# A nanobody at the phenylalanine patch of a DUF3107 protein

A phenylalanine on a β-strand marked the site, its aromatic ring lying among acidic and basic side chains. It belonged to the target, a DUF3107 domain-containing protein from Actinomycetota, against which a series of nanobody variants was ranked. None of these binders was made or assayed, and every structure and binding effect described here is a prediction.

Target sequence: MAEERVRIELGFAGGQIVGSFVDERSADELESALNSTGAGKPVVVLETEDGPLHVVVAHVAYYKRIVRAGRVGFGSG

Starting nanobody: EVQLVESGGGLVQPGGSLTLSCAASGSTFTPVFMAWYRQAPGKKRELVAEITRRGRPYYMDSVKGRFTISRDNAKNSVYLQMNSLRAEDTAVYYCAATYRLPPGSLEDHWGQGTLVTVSS

Predicted starting complex, target first:
Amino acid sequence: MAEERVRIELGFAGGQIVGSFVDERSADELESALNSTGAGKPVVVLETEDGPLHVVVAHVAYYKRIVRAGRVGFGSG
Amino acid sequence: EVQLVESGGGLVQPGGSLTLSCAASGSTFTPVFMAWYRQAPGKKRELVAEITRRGRPYYMDSVKGRFTISRDNAKNSVYLQMNSLRAEDTAVYYCAATYRLPPGSLEDHWGQGTLVTVSS
Repeated sequence: MAEERVRIELGFAGGQIVGSFVDERSADELESALNSTGAGKPVVVLETEDGPLHVVVAHVAYYKRIVRAGRVGFGSG
Repeated sequence: EVQLVESGGGLVQPGGSLTLSCAASGSTFTPVFMAWYRQAPGKKRELVAEITRRGRPYYMDSVKGRFTISRDNAKNSVYLQMNSLRAEDTAVYYCAATYRLPPGSLEDHWGQGTLVTVSS
């Protein structure tokens, strides 16, 4: 069953930023890997709007789940 | 500046059909994501349907099987075919487009909305 995608932003140690919409399983897996204390997967595959994106976990500087615009009752700006 | 222009709204009887259209202009980038939202009086804005630039759609449960989203990337346009319309589909429908712009973050743009009224 198709599900609404999760909006994320990744920042990498080199300063690159990637905003993307991914499936929830991918987001959960990345969050789990980022929260692991040395035991997590070294690479996580995100299922993005443009296909799979292989993320080297050690190079991620920050990760955000972003509230999607227009989902809340108060109108956007 | 990116502009989104919706069209196709109007008054229709229950069981009827409408096609909404939305064209994005003002950018050389193709939106990574286009969507239709709606807001009925006194209710929160809700996602109706969305589509990736590769054409993968998603629909809210209440419109599955009745609504079809499609897009034409050459025209930077998104469409919503609405069939078997019901009174509860009455709302202002908003087009949204999301771009991934340098350095890599996402930027949302919204249209002004088009009113759909389903009434006998």

Residues are numbered sequentially along each chain, without an antibody numbering scheme. In the starting model, the binder's CDR1 and CDR3 met over the target's Phe21, while CDR2 faced charged loops that included Glu49, Asp50 and Arg68. Each round altered the current lead, the best design up to that point, and was judged against it.

## The Phe21 patch and the Gly19 strand

Round 1 made the change T98Q in CDR3, where the threonine had rested against the target's Phe21. Predicted affinity fell, and the variant could not be placed on the target with confidence. A longer, more polar side chain may have suited the ring poorly.

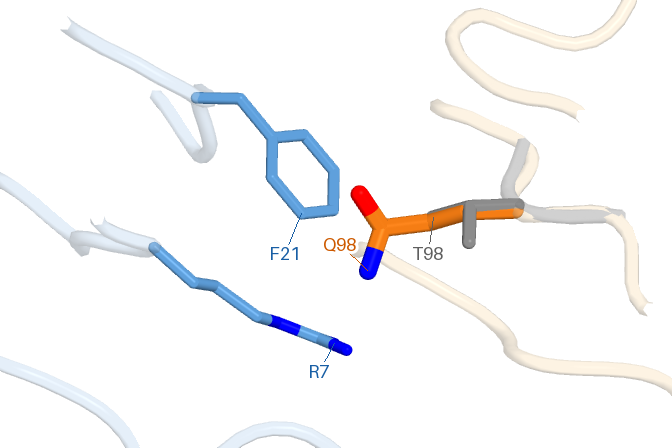
T98Q, overlaid on the earlier pose, with the old side chain in gray, the new one in orange and the target's Arg7 and Phe21 in blue. These views use one predicted model apiece and draw its polar contacts as dashes; only those that persist from model to model count as bonds in the text.

Round 2 combined T52Y/L106E. Thr52 in CDR2 had touched the target's Glu49, and Leu106 in CDR3 had lain across its Arg7, Gly19, Ser20 and Phe21. The pair was predicted to be damaging, and no reliable binding mode emerged. Burying a carboxylate beside an aromatic ring is generally costly, although crowding by the tyrosine could also have contributed.

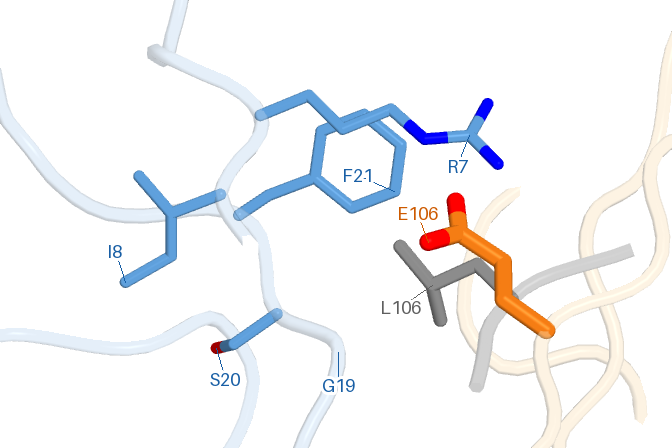
L106E, overlaid on the earlier pose, beside target residues Arg7, Gly19, Ser20 and Phe21.

Round 3 introduced G104K in CDR3, where the glycine had formed a main-chain hydrogen bond with the backbone of the target's Gly19. Predicted affinity decreased, and the geometry of the complex became uncertain. Glycine permits close approaches and backbone angles that other residues resist, and the loop may have relied on that freedom.

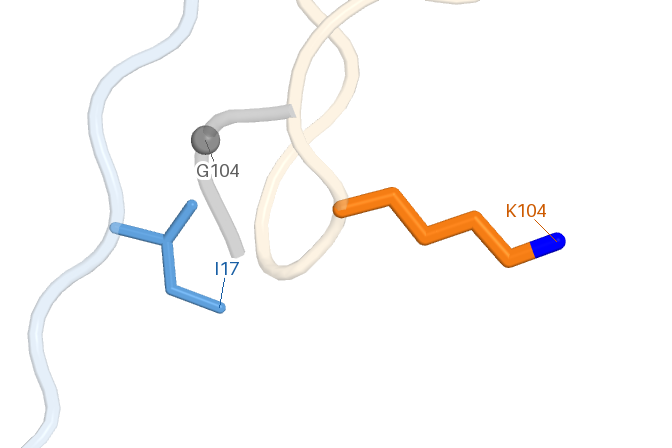
G104K, superimposed on the earlier pose, near the target's Ile17.

Round 4 tested L106S alone, replacing the leucine that spanned the target's Arg7 and its strand from Gly19 to Phe21. The change was expected to reduce affinity. The resulting model was too uncertain for its contacts to be read, but serine probably offered too little nonpolar surface to cover the patch.

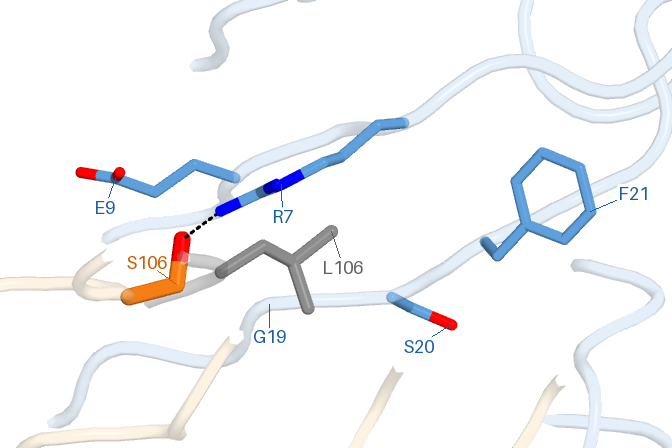
L106S with target residues Arg7, Glu9, Gly19, Ser20 and Phe21.

Round 5, L106V/D108T, altered the same leucine together with Asp108 of CDR3, which had formed a salt bridge with the target's Arg7. Predicted affinity fell, with no dependable pose to inspect. Valine has less reach than leucine and threonine lacks the aspartate's charge, so either change could have been responsible.

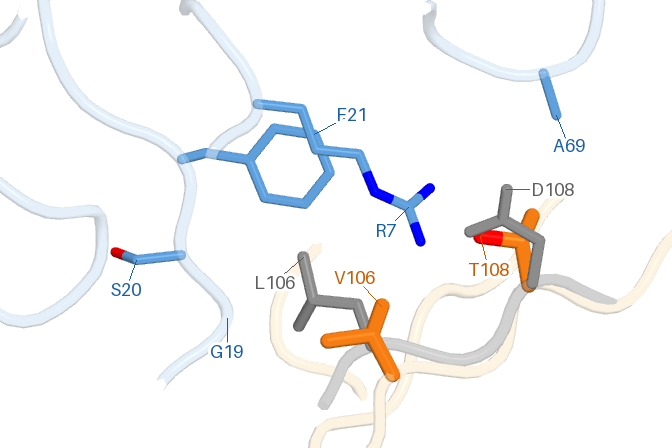
L106V/D108T, laid onto the earlier pose, near the target's Arg7, Phe21 and Ala69.

Round 6 placed G104M at the binder glycine that bonded to the target's Gly19. It was predicted to be damaging, and the binder's position was left unresolved. Since neutral methionine had fared poorly as well as lysine, the loss of glycine seemed a likelier cause than charge.

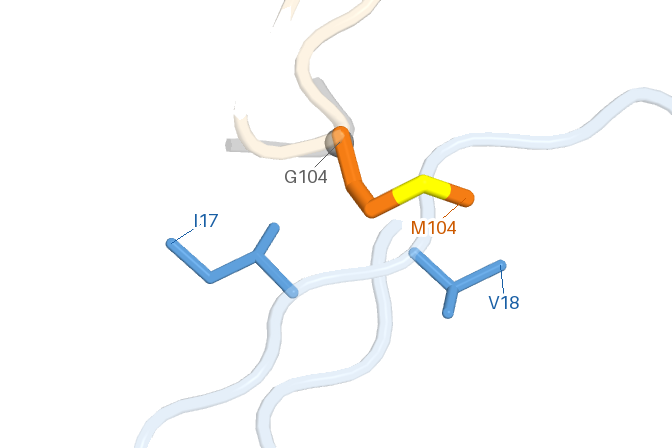
G104M, overlaid on the earlier pose, beside the target's Ile17 and Val18.

Round 7, T98I/L106I, changed two CDR3 residues that had both contacted the target's Phe21. Predicted affinity decreased, and no trustworthy arrangement was obtained. Hydrophobic character alone was apparently insufficient. Side-chain shape may have mattered, although the two changes could not be assessed separately.

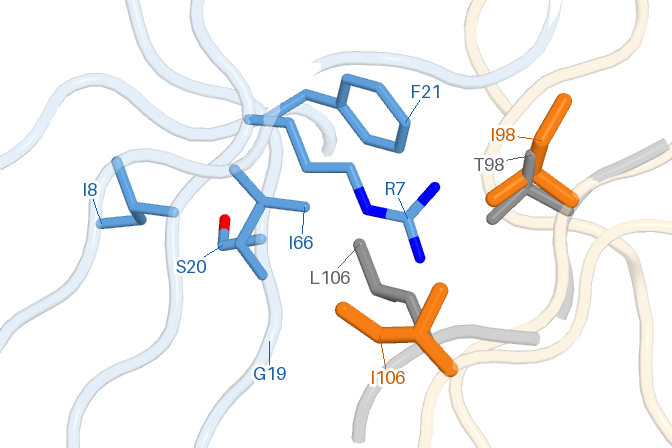
T98I/L106I, superimposed on the earlier pose, with the target's Arg7, Phe21 and Ile66.

## The acidic loops

Round 8 paired V32H/Y58F. Val32 in CDR1 had leaned on the target's Glu49, and Tyr58 in CDR2 on its Glu3 and Glu4. Together the changes were expected to reduce affinity. The complex was poorly defined, leaving it unclear whether the added imidazole or the missing hydroxyl was at fault.

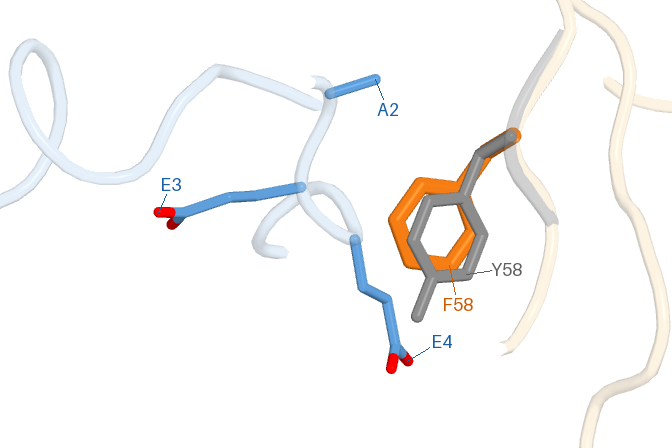
Y58F, laid onto the earlier pose, beside target residues Ala2, Glu3 and Glu4.

Round 9, Y58R/D108R, replaced the tyrosine next to the target's Glu3 and Glu4 and the aspartate paired with its Arg7. Predicted affinity fell, and the variant found no convincing placement. An arginine facing Arg7 would turn attraction into repulsion, a plausible cause that this pair did not isolate. The starting design remained the current lead.

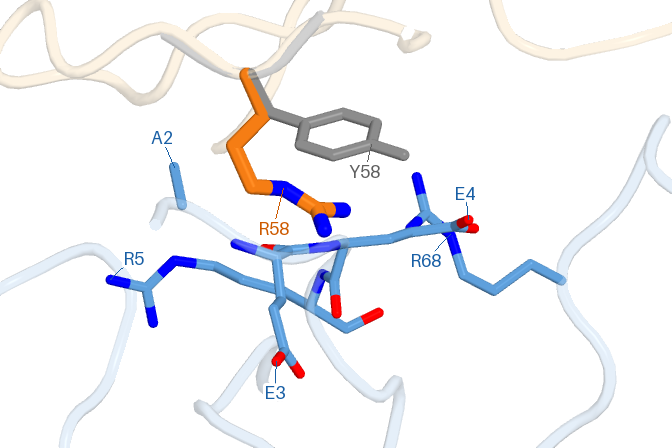
Y58R, overlaid on the earlier pose, with the target's Glu3, Glu4, Arg5 and Arg68.

## From Ile17 to the Phe21 ring

Round 10 made P103S/S105R in CDR3. Pro103 had only grazed the target's Ile17, and Ser105 had made marginal contact with its Glu9, Ile17 and Gly19. Predicted affinity rose sharply, and the variant became the current lead, carrying both changes forward.

The new Arg105 formed a salt bridge with Glu9 and lay against Ile17, whereas Ser103 stayed at the fringe of the interface. Arginine appeared well suited to this spot, with a long stem for the isoleucine and a polar tip for the carboxylate. The contacts thus pointed to position 105, but removing the proline could also have helped the loop settle. The gain came despite a new approach of like charges, between the binder's Glu50 and the target's Glu4.

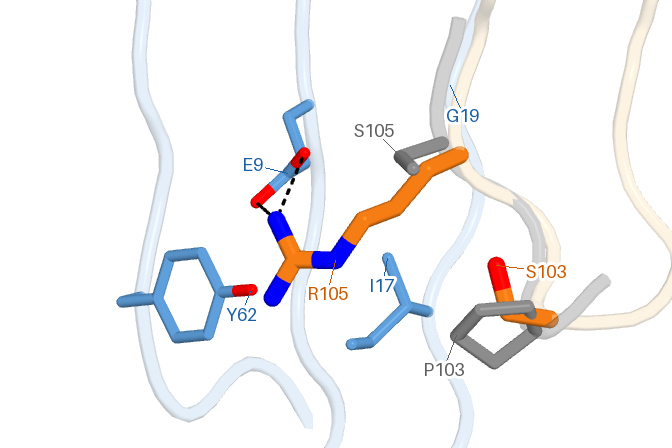
P103S/S105R with target residues Glu9, Ile17, Gly19 and Tyr62.

Round 11 introduced F33M in CDR1. In the current lead, Phe33 had packed against the target's Arg5, Phe21 and Arg68. The change was expected to enhance affinity, and it was kept in the new current lead. Met33 touched only Phe21, but the binder's neighboring Val32 now reached that ring too, and the binder's Glu50 no longer sat close to the target's Glu4. A slimmer, flexible side chain may have let the surrounding residues fit better, even though it had fewer partners itself.

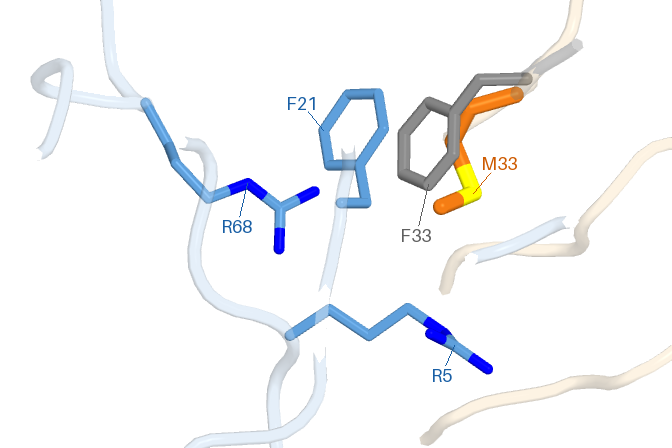
F33M beside the target's Arg5, Phe21 and Arg68.

## Around the Gly19 backbone

Round 12 combined R56W/G104I. Arg56 in CDR2 had stood near the like-charged Arg5 of the target, and Gly104 had made its backbone bond to the target's Gly19. Predicted affinity fell steeply, and neither change was kept.

Trp56 scarcely reached Arg5. Ile104 preserved the backbone bond and added packing against the target's Gln16, Ile17 and Val18, while the binder's Arg105 was no longer close to the target's Lys64. These seemingly favorable contacts did not explain the loss. Strain from replacing glycine would fit rounds 3 and 6, although the tryptophan could have shared the blame.

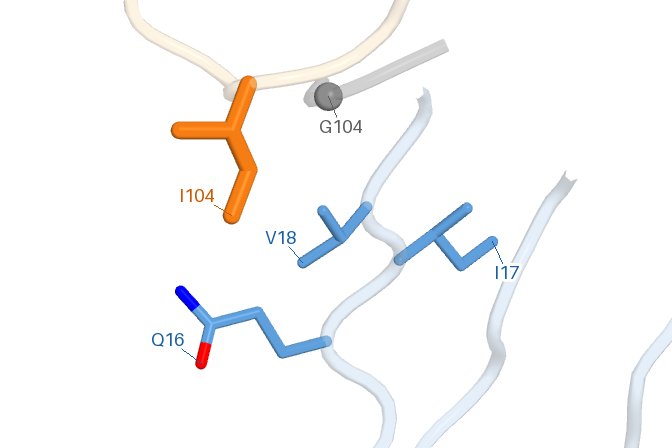
G104I with target residues Gln16, Ile17 and Val18.

Round 13, G104H/L106Q, altered that glycine together with Leu106, which in the current lead covered the target's Arg7 and Gly19 to Phe21 and also had a backbone hydrogen bond with Arg7. The pair was predicted to be damaging.

His104 kept the bond to Gly19 and touched the target's Val18. Gln106 stayed on the strand and hydrogen-bonded to the target's Arg7 and Glu49, and further contacts appeared with its Arg5 and Gln16. However, the binder's Val32 left Phe21, and its Arg105 lost the salt bridge to Glu9. The added hydrogen bonds perhaps failed to repay the cost of shifting the loop and stripping water from an amide.

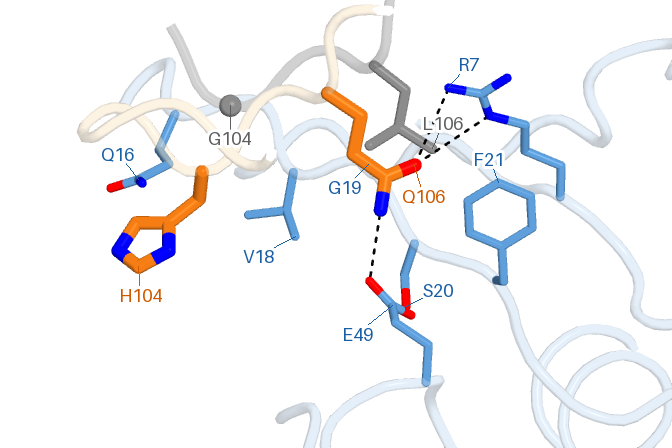
G104H/L106Q among the target's Arg7, Val18, Gly19, Phe21 and Glu49.

Round 14 tested R100Y in CDR3. The arginine had donated a hydrogen bond to the backbone of the target's Gly19 and formed salt bridges with its Glu49 and Asp50. Predicted affinity decreased. Tyr100 still bonded to Gly19 and made a hydrogen bond to Glu49, but the salt bridges were gone. Adjacent carboxylates were probably better served by a positive charge than by a neutral hydroxyl.

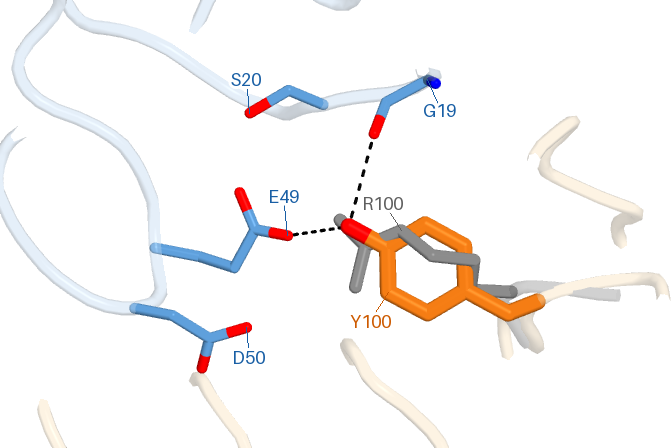
R100Y with target residues Gly19, Ser20, Glu49 and Asp50.

## The strand bearing Arg7 and Glu9

Round 15 made R105Q. The binder's arginine had paired with the target's Glu9 and rested on Ile17, while lying near the positive charge of its Lys64. The change was predicted to be tolerated, with affinity about level, and the current lead retained arginine. Gln105 hydrogen-bonded to Glu9 and kept the Ile17 contact. Reach and a polar tip therefore seemed to matter more than charge, perhaps because relief from Lys64 offset the lost salt bridge.

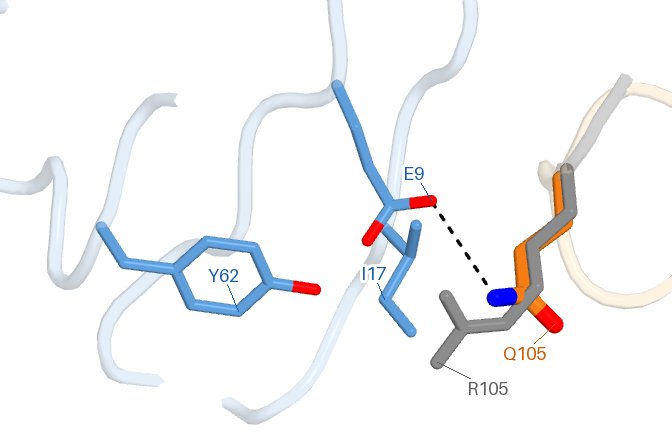
R105Q beside the target's Glu9, Ile17 and Tyr62.

Round 16 introduced L106D at the leucine covering the target's Arg7, Gly19, Ser20 and Phe21. This was expected to reduce affinity greatly. Asp106 retained the backbone hydrogen bond with Arg7 and the contact with Gly19, but lost the rest of the packing and formed no salt bridge with Arg7.

Elsewhere, the binder's Val32 came off Phe21, its Tyr58 exchanged the target's Glu4 for Arg5, and its framework Tyr37 gained contact with the target's Arg68. Taken with L106S, the result suggested that this position needed nonpolar bulk, even with a positive charge nearby.

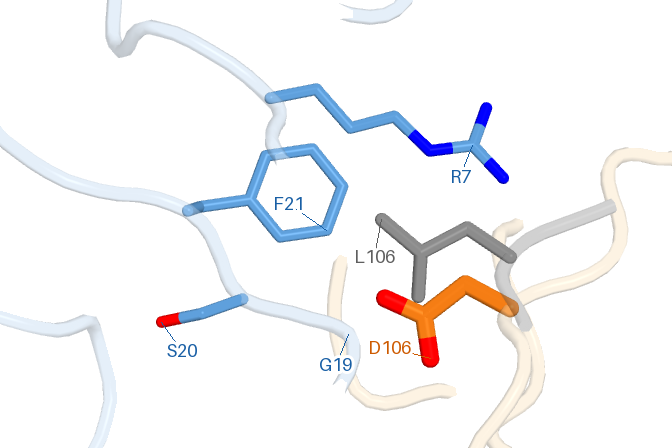
L106D with target residues Arg7, Gly19, Ser20 and Phe21.

Round 17 combined V32H/R105N. In the current lead, Val32 had touched the target's Phe21, and Arg105 had engaged its Glu9 and Ile17. Predicted affinity fell, and the pair was set aside.

His32 packed against and hydrogen-bonded to the target's Glu49 instead of meeting Phe21. Asn105 kept Ile17 but no longer engaged Glu9, plausibly because it is one methylene shorter than glutamine. Either loss could have mattered, and new hydrogen bonds from framework Tyr37 and Arg45 to the target's backbone at Arg68 and Ala69 evidently did not compensate.

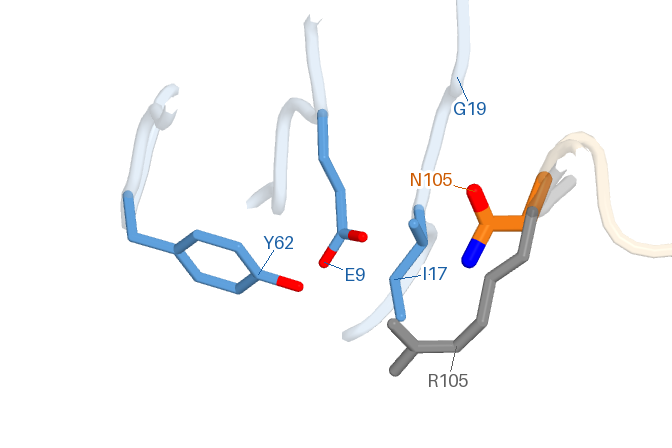
R105N near the target's Glu9, Ile17, Gly19 and Tyr62.

## The interface as a whole

The best design overall came from round 11 and carried F33M/P103S/S105R. Its predicted affinity was far above that of the start, and its interface was modelled with moderate confidence.

Final nanobody: EVQLVESGGGLVQPGGSLTLSCAASGSTFTPVMMAWYRQAPGKKRELVAEITRRGRPYYMDSVKGRFTISRDNAKNSVYLQMNSLRAEDTAVYYCAATYRLPSGRLEDHWGQGTLVTVSS

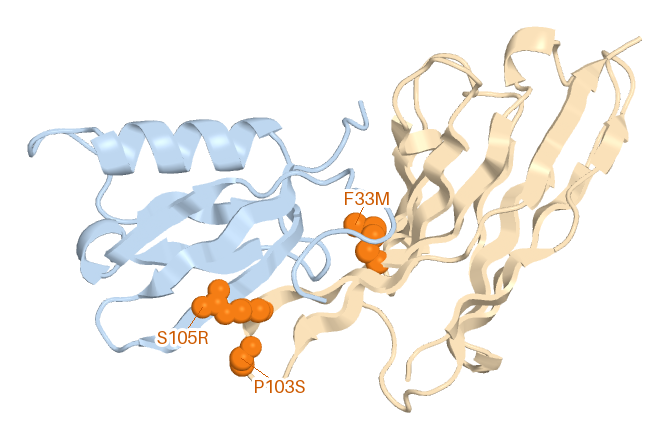
The whole final complex, with the target in pale blue, the binder in pale orange and the side chains that differ from the start as orange spheres.

The predictions favored a binder that covered the target's Phe21 with a closely fitting, largely nonpolar cluster of Val32, Met33, Thr98 and Leu106. Flexible methionine was preferred to phenylalanine at 33, and compact threonine to glutamine at 98. Every variant lacking leucine at 106 ranked lower, as did every variant lacking glycine at 104, where the binder's backbone met the target's Gly19.

Around this core, the models favored a positive side chain at binder position 100 for the target's Glu49 and Asp50. At 105 they favored a long side chain with a polar tip, either arginine or glutamine, able to lie on the target's Ile17 and reach Glu9. Further salt bridges joined the binder's Asp108 to Arg7, its Glu50 to Arg68, and its Arg53 and Arg54 to Asp50, although none was tested in isolation.

The predictions argued against adding a side chain at 104, putting a small polar or acidic residue at 106, or removing the charge at 100. Extra contacts alone were a poor guide, since several variants gained hydrogen bonds or packing while their predicted affinity fell.